The surface covered by this nanobody was built mostly from β-strands, with a short helix and some loops alongside, on an Hsp20/alpha crystallin family protein from Halobacteriales. All structures and binding outcomes here were computed predictions, not measurements.

Target sequence: MTIREIGRSVGSAVLQRVGRAASKVQESKPLPVDLLESDDAYLVVFDAPGATGSDVQVRYAEGAVHVRIDRFRDYYEGFEMLFPGRGLSLDGKADLPTDAVVDANEASATLTEHGTLRVRVPKRAEEKGESDSVSAEA

Starting nanobody: QGQLVESGGGLVQPGGSLRLSCADAGDNFSDYDMAWYRQAPGKERELVARISDSNLKLYADFVKGRFTISRDNAKSTLYLQMNSLKPEDTAMYYCARNNLKYLRDTYWGQGTRVTVSA

Structure prediction before any mutation:
């Protein structure tokens, strides 16, 4: 065993520690999200990289959409992990506007094959209320 | 005990429909996320749909509006309405109760078989 081989082994251990630190940094950041609105719904779009449906929980609580992703590293035969930099436990949250009135029981989500999570939260139909238009009619 | 019992599977022709049921004998059914998974021969078990304690419904992309997950908290029962069935939907379908904190702490039923063939 040469001094270069010993130095390479120490460098590998450093790379693994740096990778685990990077993984923790990613896990501490909320998932990127877009919030969109239409006449009849809110649409929340999260990044959900490297997740299958089995990895994802989505719920609506306290005026917000909450996402948890618990993903795995695949095994790649013949390869050795040098830098485990990907976060595995990821979280996201999207607050709807504070005045949003929604039908939470009808909310639904789809995880696309391209790794986005689309959550549709329908607005509650206005009861007995008038449609408020910019026209001045009653 | 927190036992899950699936029913409603069977043999159906392409284009047909089935309604799966899962009775949960455990306590506090309404507090859990509930899910349907499936496993075809030679394939990994995959999520079909999950319904949260807030009634938010997550569907796998392959569902494409054909299946509807629902729950009846008063009866502690989970349902999956499957319409427009295709041969590729042939699989064992499993009811699951998910731990809200750790998805990997999932409690599984024994499964019900769905076969879609001419």
């Amino acid at each position: 065993m040469t001094i270069r081989e010993i130095g390479r082994s120490v460098g590998s251990a450093v790379l693994q520690r740096v990778g685990r630190a990077a993984s923790k940094v990613q896990e501490s950041k909320p998932l990127p999200v877009d919030l969109l609105e239409s006449d009849d719904a809110y649409l929340v779009v999260f990044d959900a990289p490297g997740a299958t449906g089995s990895d994802v929980q989505v719920r609506y609580a306290e005026g917000a959409v909450h996402v948890r992703i618990d993903r795995f590293r695949d095994y790649y035969e013949g390869f050795e992990m040098l830098f485990p930099g990907r976060g595995l436990s990821l979280d996201g949250k999207a607050d709807l506007p504070t005045d949003a009135v929604v039908d939470a029981n009808e909310a639904s989500a789809t995880l696309t094959e391209h790794g986005t999570l689309r959550v549709r939260v329908p607005k509650r139909a206005e009861e007995k209320g008038e449609s408020d238009s910019v026209s001045a009619e009653a | 005990q927190g036992q899950l019992v699936e029913s409603g599977g069977g043999l159906v022709q392409p284009g047909g429909s089935l309604r799966l049921s899962c009775a949960d004998a455990g306590d506090n059914f309404s507090d859990y996320d509930m899910a349907w998974y499936r496993q075809a021969p030679g394939k990994e078990r995959e999520l079909v749909a999950r319904i949260s304690d807030s009634n938010l419904k997550l569907y796998a992309d392959f569902v494409k509006g054909r299946f509807t997950i629902s729950r009846d908290n008063a009866k502690s029962t989970l349902y999956l309405q499957m319409n427009s069935l295709k041969p590729e939907d042939t699989a064992m379908y499993y009811c699951a109760r998910n731990n809200l904190k750790y998805l990997r702490d999932t409690y599984w039923g024994q499964g019900t078989r769905v076969t879609v063939s001419a």

Numbering ran sequentially along each chain, without an antibody scheme. At the start, the binder's CDR2 paired backbone to backbone with target Ala107 and Ala109, CDR3 lay against target Gln57, and the framework rested on the helix at target Gly53 and Ser54. Each candidate was made from, and compared with, the best design so far, called the parent.

With p.Met34Ile and p.Leu100Trp in place, the binder was predicted to outperform the parent by far. In CDR3, Leu100 had only grazed target Gln57, whereas tryptophan spread across target Gln57, Val58, Arg59, His66, Val67 and Arg68. A broad indole bridging two strands seemed the likely cause, although Ile34 in CDR1, with no steady target contact, could have helped indirectly. Both edits were kept.

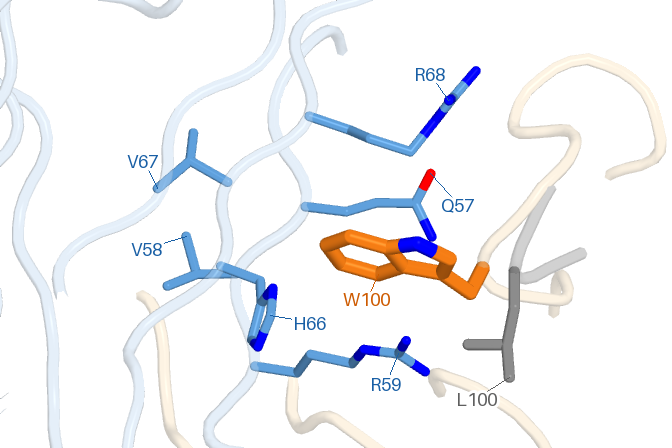
Binder edit p.Leu100Trp by target Gln57, Arg59, His66 and Arg68, with the old side chain gray, the new one orange and target residues blue. In every panel, a dashed line is a polar contact in that particular model; only those that persist from model to model count as bonds in the text.

The candidate with p.Asn55Gly and p.Leu103Pro had lower predicted affinity than the parent. Glycine gave up CDR2's hydrogen bond and packing from position 55 to target Asn105, while proline shifted CDR3 packing from target Asp55 and Gln57 to Arg68 and Asp70. Either could have contributed, and neither was kept.

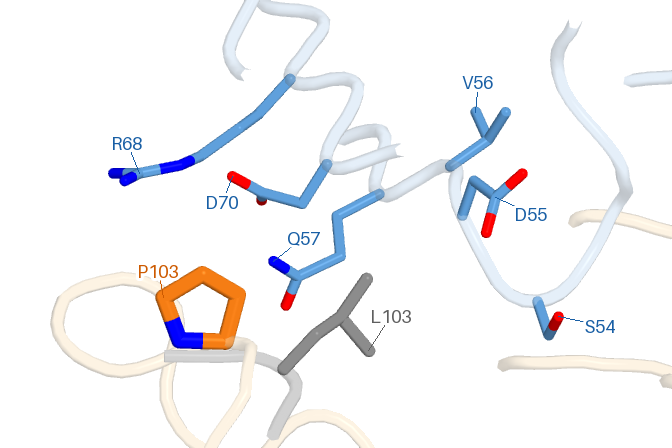
Binder edit p.Leu103Pro by target Asp55, Gln57, Arg68 and Asp70.

Where p.Asn99Lys and p.Leu103Pro were made, modelled affinity climbed, and this became the parent. This time proline retained target Asp55 and Gln57 while adding Asp70, and Lys99 preserved the backbone hydrogen bond to target Gln57. Added positive charge may have suited this acidic target, though Lys99 formed no salt bridge.

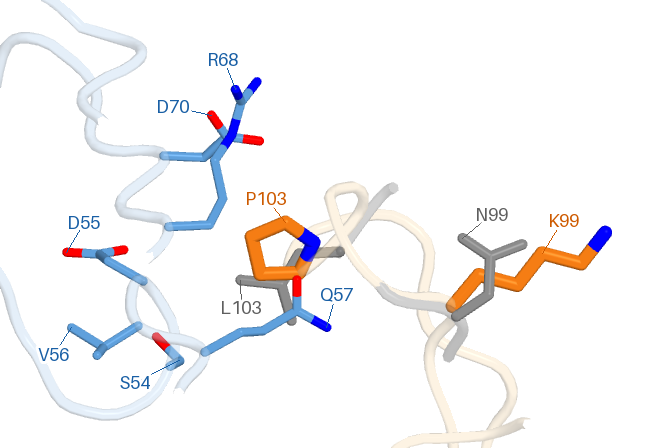
Binder edits p.Asn99Lys and p.Leu103Pro by target Asp55, Gln57 and Asp70.

The p.Trp100Gln and p.Lys101His candidate showed far poorer predicted binding. Of the tryptophan's footprint, glutamine retained only target Arg59, and histidine lost the lysine's packing on target Arg68 and salt bridge to Asp91. CDR3 had presumably surrendered too much contact surface.

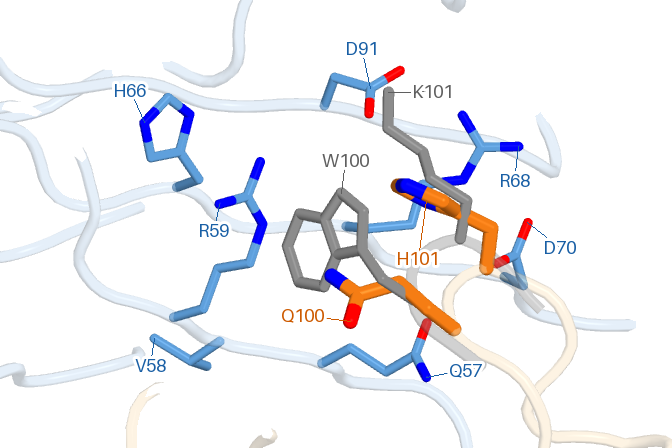
Binder edits p.Trp100Gln and p.Lys101His by target Arg59, Arg68 and Asp91.

With p.Ser52Asp and p.Arg104Phe, the modelled binder appeared to underperform the parent. In CDR2, Asp52 still lay against target Arg59 but gained no salt bridge. In CDR3, Phe104 stayed on target Phe72 but could not replace the arginine's salt bridge to target Asp55 or hydrogen bond to the Asp70 backbone, a plausible cost.

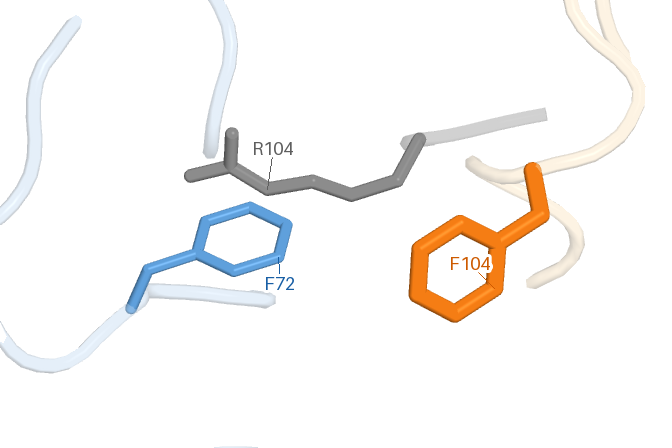
Binder edit p.Arg104Phe by target Phe72, with the old binder laid onto the new pose.

For p.Ser52Thr with p.Ser54Gly, computed affinity was lower than the parent's. The two serines had packed against target Arg59 and Tyr60 respectively, with Ser54 also hydrogen-bonding to the Tyr60 backbone. Their replacements made only glancing contacts, and new interactions with target Leu111 and Thr112 evidently did not compensate.

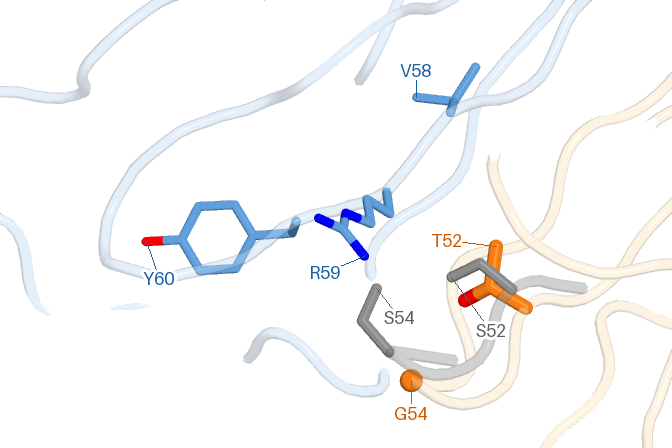
Binder edits p.Ser52Thr and p.Ser54Gly by target Val58, Arg59 and Tyr60.

Where p.Asp33Ser and p.Leu56Trp were made, predicted affinity fell steeply. Asp33 in CDR1 had hydrogen-bonded to target Gln57, and Leu56 in CDR2 had nestled among target Val58, Arg59, Ala107 and Ser108. Tryptophan may have been too large there, but the candidate could not be placed reliably enough to tell.

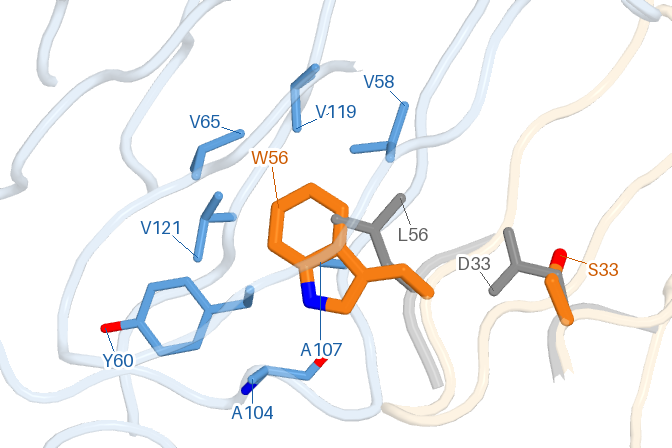
Binder edits p.Asp33Ser and p.Leu56Trp with target Val58, Tyr60, Ala107 and Val119.

The p.Asp53Arg and p.Asn98Ser candidate showed essentially unchanged predicted binding, so the parent stood. Position 53 in CDR2 exchanged a salt bridge with target Arg59 for a like-charge approach, while Ser98 in CDR3 gained a hydrogen bond to target Gln57. The effects may have cancelled.

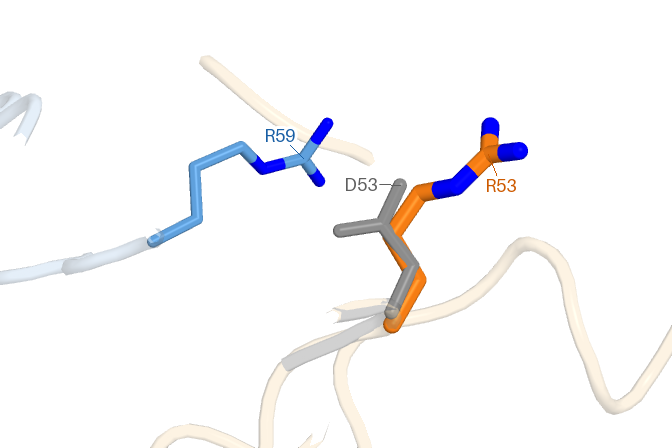
Binder edit p.Asp53Arg by target Arg59.

With p.Tyr59Ser and p.Lys101Gln in place, the binder was predicted to underperform the parent. Ser59 maintained CDR2's backbone pairing with target Ala109. Gln101 merely brushed target Arg68, losing the lysine's salt bridge to target Asp91 and backbone bond to Gln57. Binder Asp33 and Lys99 also let go of Gln57, and the weakening of that network may have been the problem.

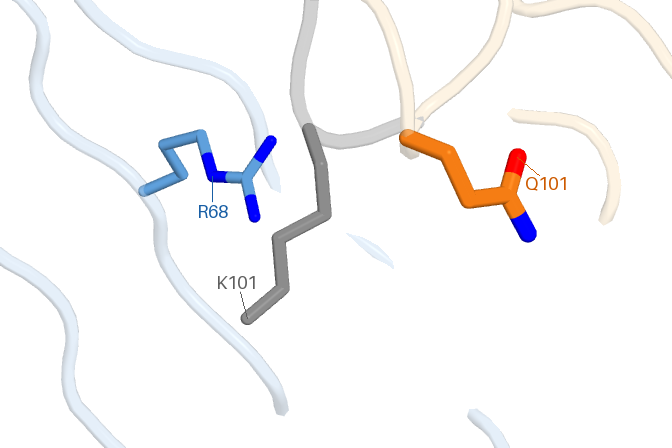
Binder edit p.Lys101Gln by target Arg68, with the old binder laid onto the new pose.

With p.Tyr59Leu and p.Pro103Leu, the modelled binder appeared to outbind the parent, and both edits went forward. Leu59 kept the same backbone bond to target Ala109. The restored Leu103 packed on target Asp55, Val56 and Gln57, trading Asp70 for a hydrophobic neighbour that perhaps suited it, although binder Arg104 left target Phe72. These modest shifts did not reveal which edit mattered.

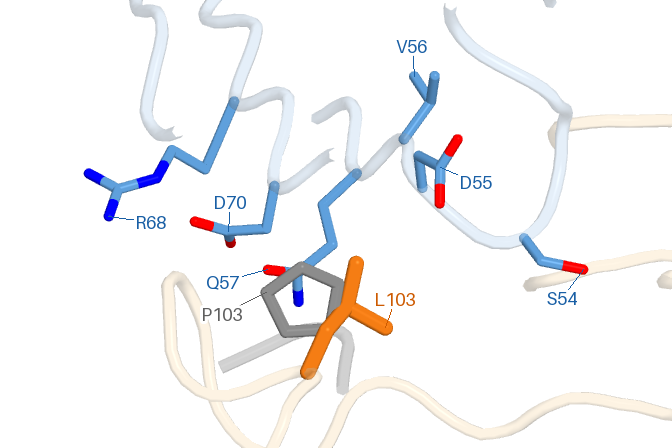
Binder edit p.Pro103Leu by target Asp55, Val56, Gln57 and Asp70.

The candidate with p.Ser52Ile and p.Arg104Phe had far lower predicted affinity than the new parent. Ser52 had sat against target Arg59, and Arg104 had hydrogen-bonded to the backbone of target Arg71. Crowding by isoleucine and loss of a donor were both plausible, but no dependable pose emerged to support either.

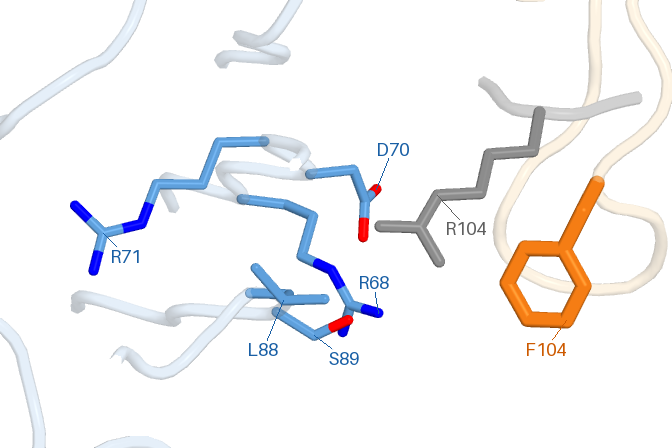
Binder edit p.Arg104Phe by target Asp70, Arg71 and Leu88, with the candidate laid onto the parent's pose.

Where p.Trp100Pro and p.Lys101Gly were made, computed affinity slipped. Proline only skimmed target Gln57, abandoning the patch under the indole. Glycine kept the backbone bond to Gln57 but had no side chain for target Arg68 or Asp91. Extra packing by binder Asp33, Leu103 and Arg104 may have cushioned the loss.

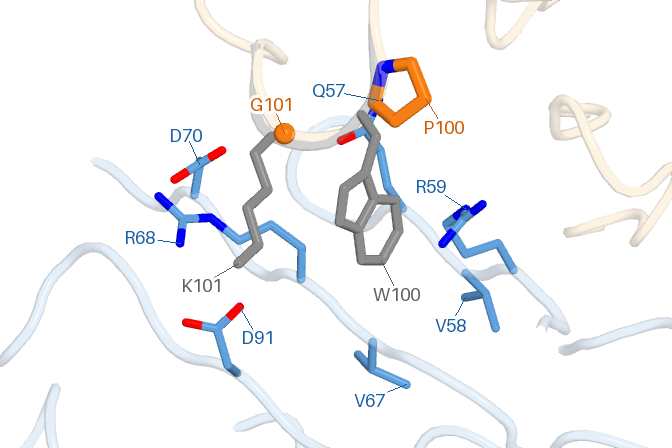
Binder edits p.Trp100Pro and p.Lys101Gly by target Gln57, Arg59, Arg68 and Asp91.

The p.Lys101Gly and p.Tyr102Arg candidate showed about the same predicted binding as the parent and was not kept. Gly101 again held target Gln57 through its backbone alone, and position 102 stayed marginal. Unless Arg102 compensated, the salt bridge to target Asp91 was dispensable, which pointed to removal of Trp100 as the main cost in the preceding candidate.

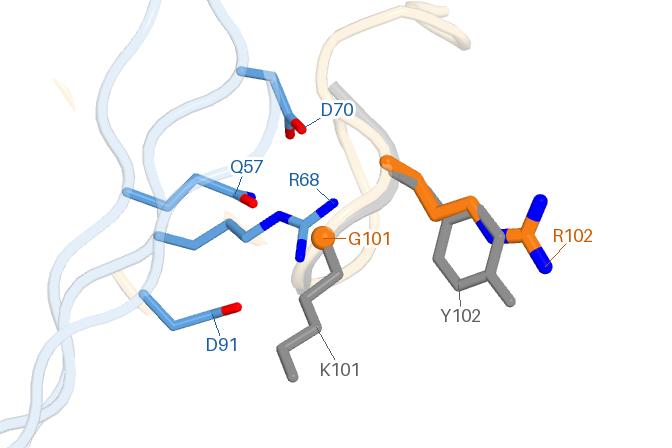
Binder edits p.Lys101Gly and p.Tyr102Arg by target Gln57, Arg68, Asp70 and Asp91.

With p.Tyr102Asn and p.Leu103Phe in place, the binder was predicted to match the parent, which stayed. Asn102 hardly reached target Gln57, just as tyrosine had. Phenylalanine covered the leucine's site on target Asp55, Val56 and Gln57 and extended to Asp70, suggesting room for a ring but little reward for it.

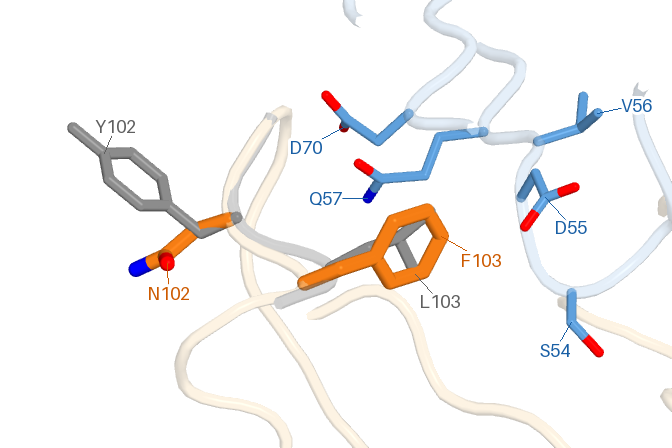
Binder edits p.Tyr102Asn and p.Leu103Phe by target Asp55, Val56, Gln57 and Asp70.

For p.Ser54Asp with p.Trp100Leu, predicted affinity was far below the parent's. The edits put a charge where serine had bonded to the backbone of target Tyr60 and removed the indole spanning the strands. With no trustworthy pose the new contacts were unknown, though Leu100 had scarcely reached the target in the starting design.

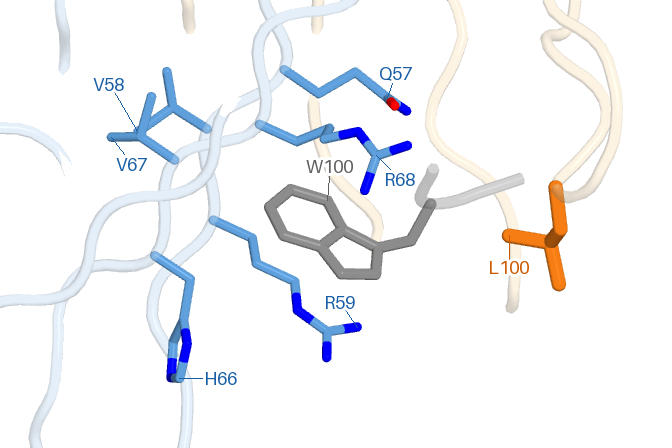
Binder edit p.Trp100Leu by target Gln57, Arg59, His66 and Arg68, with the candidate laid onto the parent's pose.

Where p.Trp100Glu and p.Lys101His were made, modelled affinity dropped sharply. Glutamate might have been expected to pair with target Arg59 or Arg68, yet it only grazed Gln57, and His101 retained just its backbone bond to that residue. The patch seemed to favor a flat aromatic surface over a complementary charge.

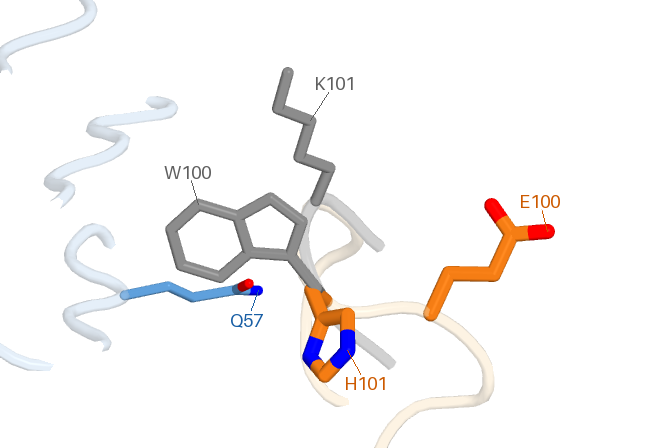
Binder edits p.Trp100Glu and p.Lys101His by target Gln57, with the old binder laid onto the new pose.

The p.Trp100Asp and p.Leu103Val candidate showed much poorer predicted binding. Both shorter side chains lost their predecessors' packing and scarcely met the target, while binder Asp33 and Lys99 lost their hydrogen bonds to target Gln57. Shrinking both residues probably loosened CDR3 as a whole.

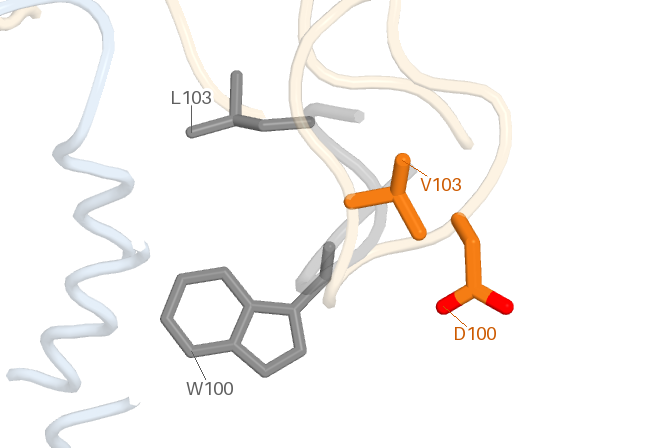
Binder edits p.Trp100Asp and p.Leu103Val, with the old binder laid onto the new pose and no target residue close enough to draw.

With p.Tyr102Arg and p.Leu103Pro, the modelled binder appeared to match the parent, and neither edit was kept. Arg102 remained peripheral, and proline packed on target Asp70 in place of Asp55, Val56 and Gln57. Having now appeared in better, worse and similar candidates, Pro103 looked tolerated rather than decisive.

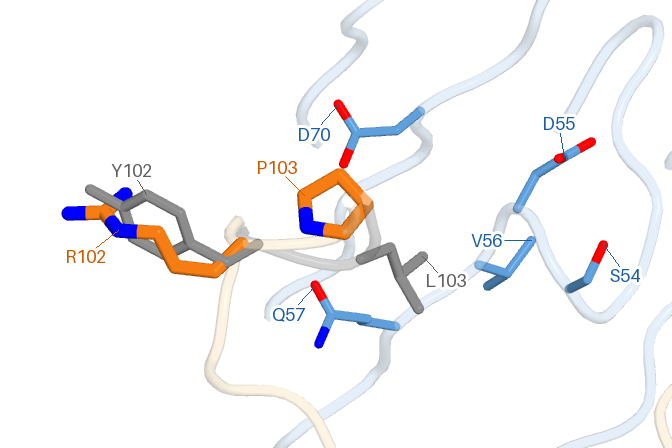
Binder edits p.Tyr102Arg and p.Leu103Pro by target Asp55, Val56, Gln57 and Asp70.

The best design overall carried p.Met34Ile, p.Tyr59Leu, p.Asn99Lys and p.Leu100Trp, with position 103 back at leucine. Its interface was confidently modelled, and it was predicted to bind far better than the start.

Final nanobody: QGQLVESGGGLVQPGGSLRLSCADAGDNFSDYDIAWYRQAPGKERELVARISDSNLKLLADFVKGRFTISRDNAKSTLYLQMNSLKPEDTAMYYCARNKWKYLRDTYWGQGTRVTVSA

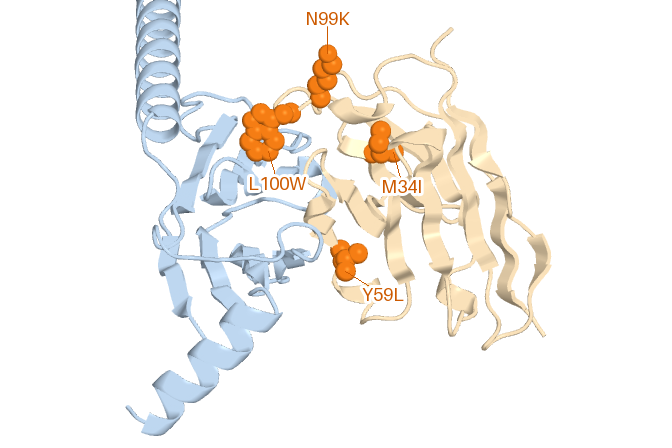
The whole final complex, with the target pale blue, the binder pale orange and side chains that differ from the start as orange spheres.

Above all, the predictions favored tryptophan at binder position 100, spread over the target strands bearing Gln57 to Arg59 and His66 to Arg68. Every candidate that replaced it fared worse, although each carried a second edit. Around it, the favored design hydrogen-bonded to target Gln57 through Asp33 and the backbones of residues 99 and 101. Leucine fitted position 103, with phenylalanine or proline tolerated, while position 102 accepted varied side chains and the Lys101 salt bridge looked optional.

In CDR2, the predictions favored backbone pairing of residues 57 and 59 with target Ala107 and Ala109, leucines packed at 56 and 58, small serines at 52 and 54, and Asn55 against target Asn105. The choices to avoid, all judged from paired edits, were smaller or acidic residues at 100, added bulk at 52 or 56, aspartate at 52 or 54, glycine at 54 or 55, serine at 33, and phenylalanine in place of the hydrogen-bonding Arg104.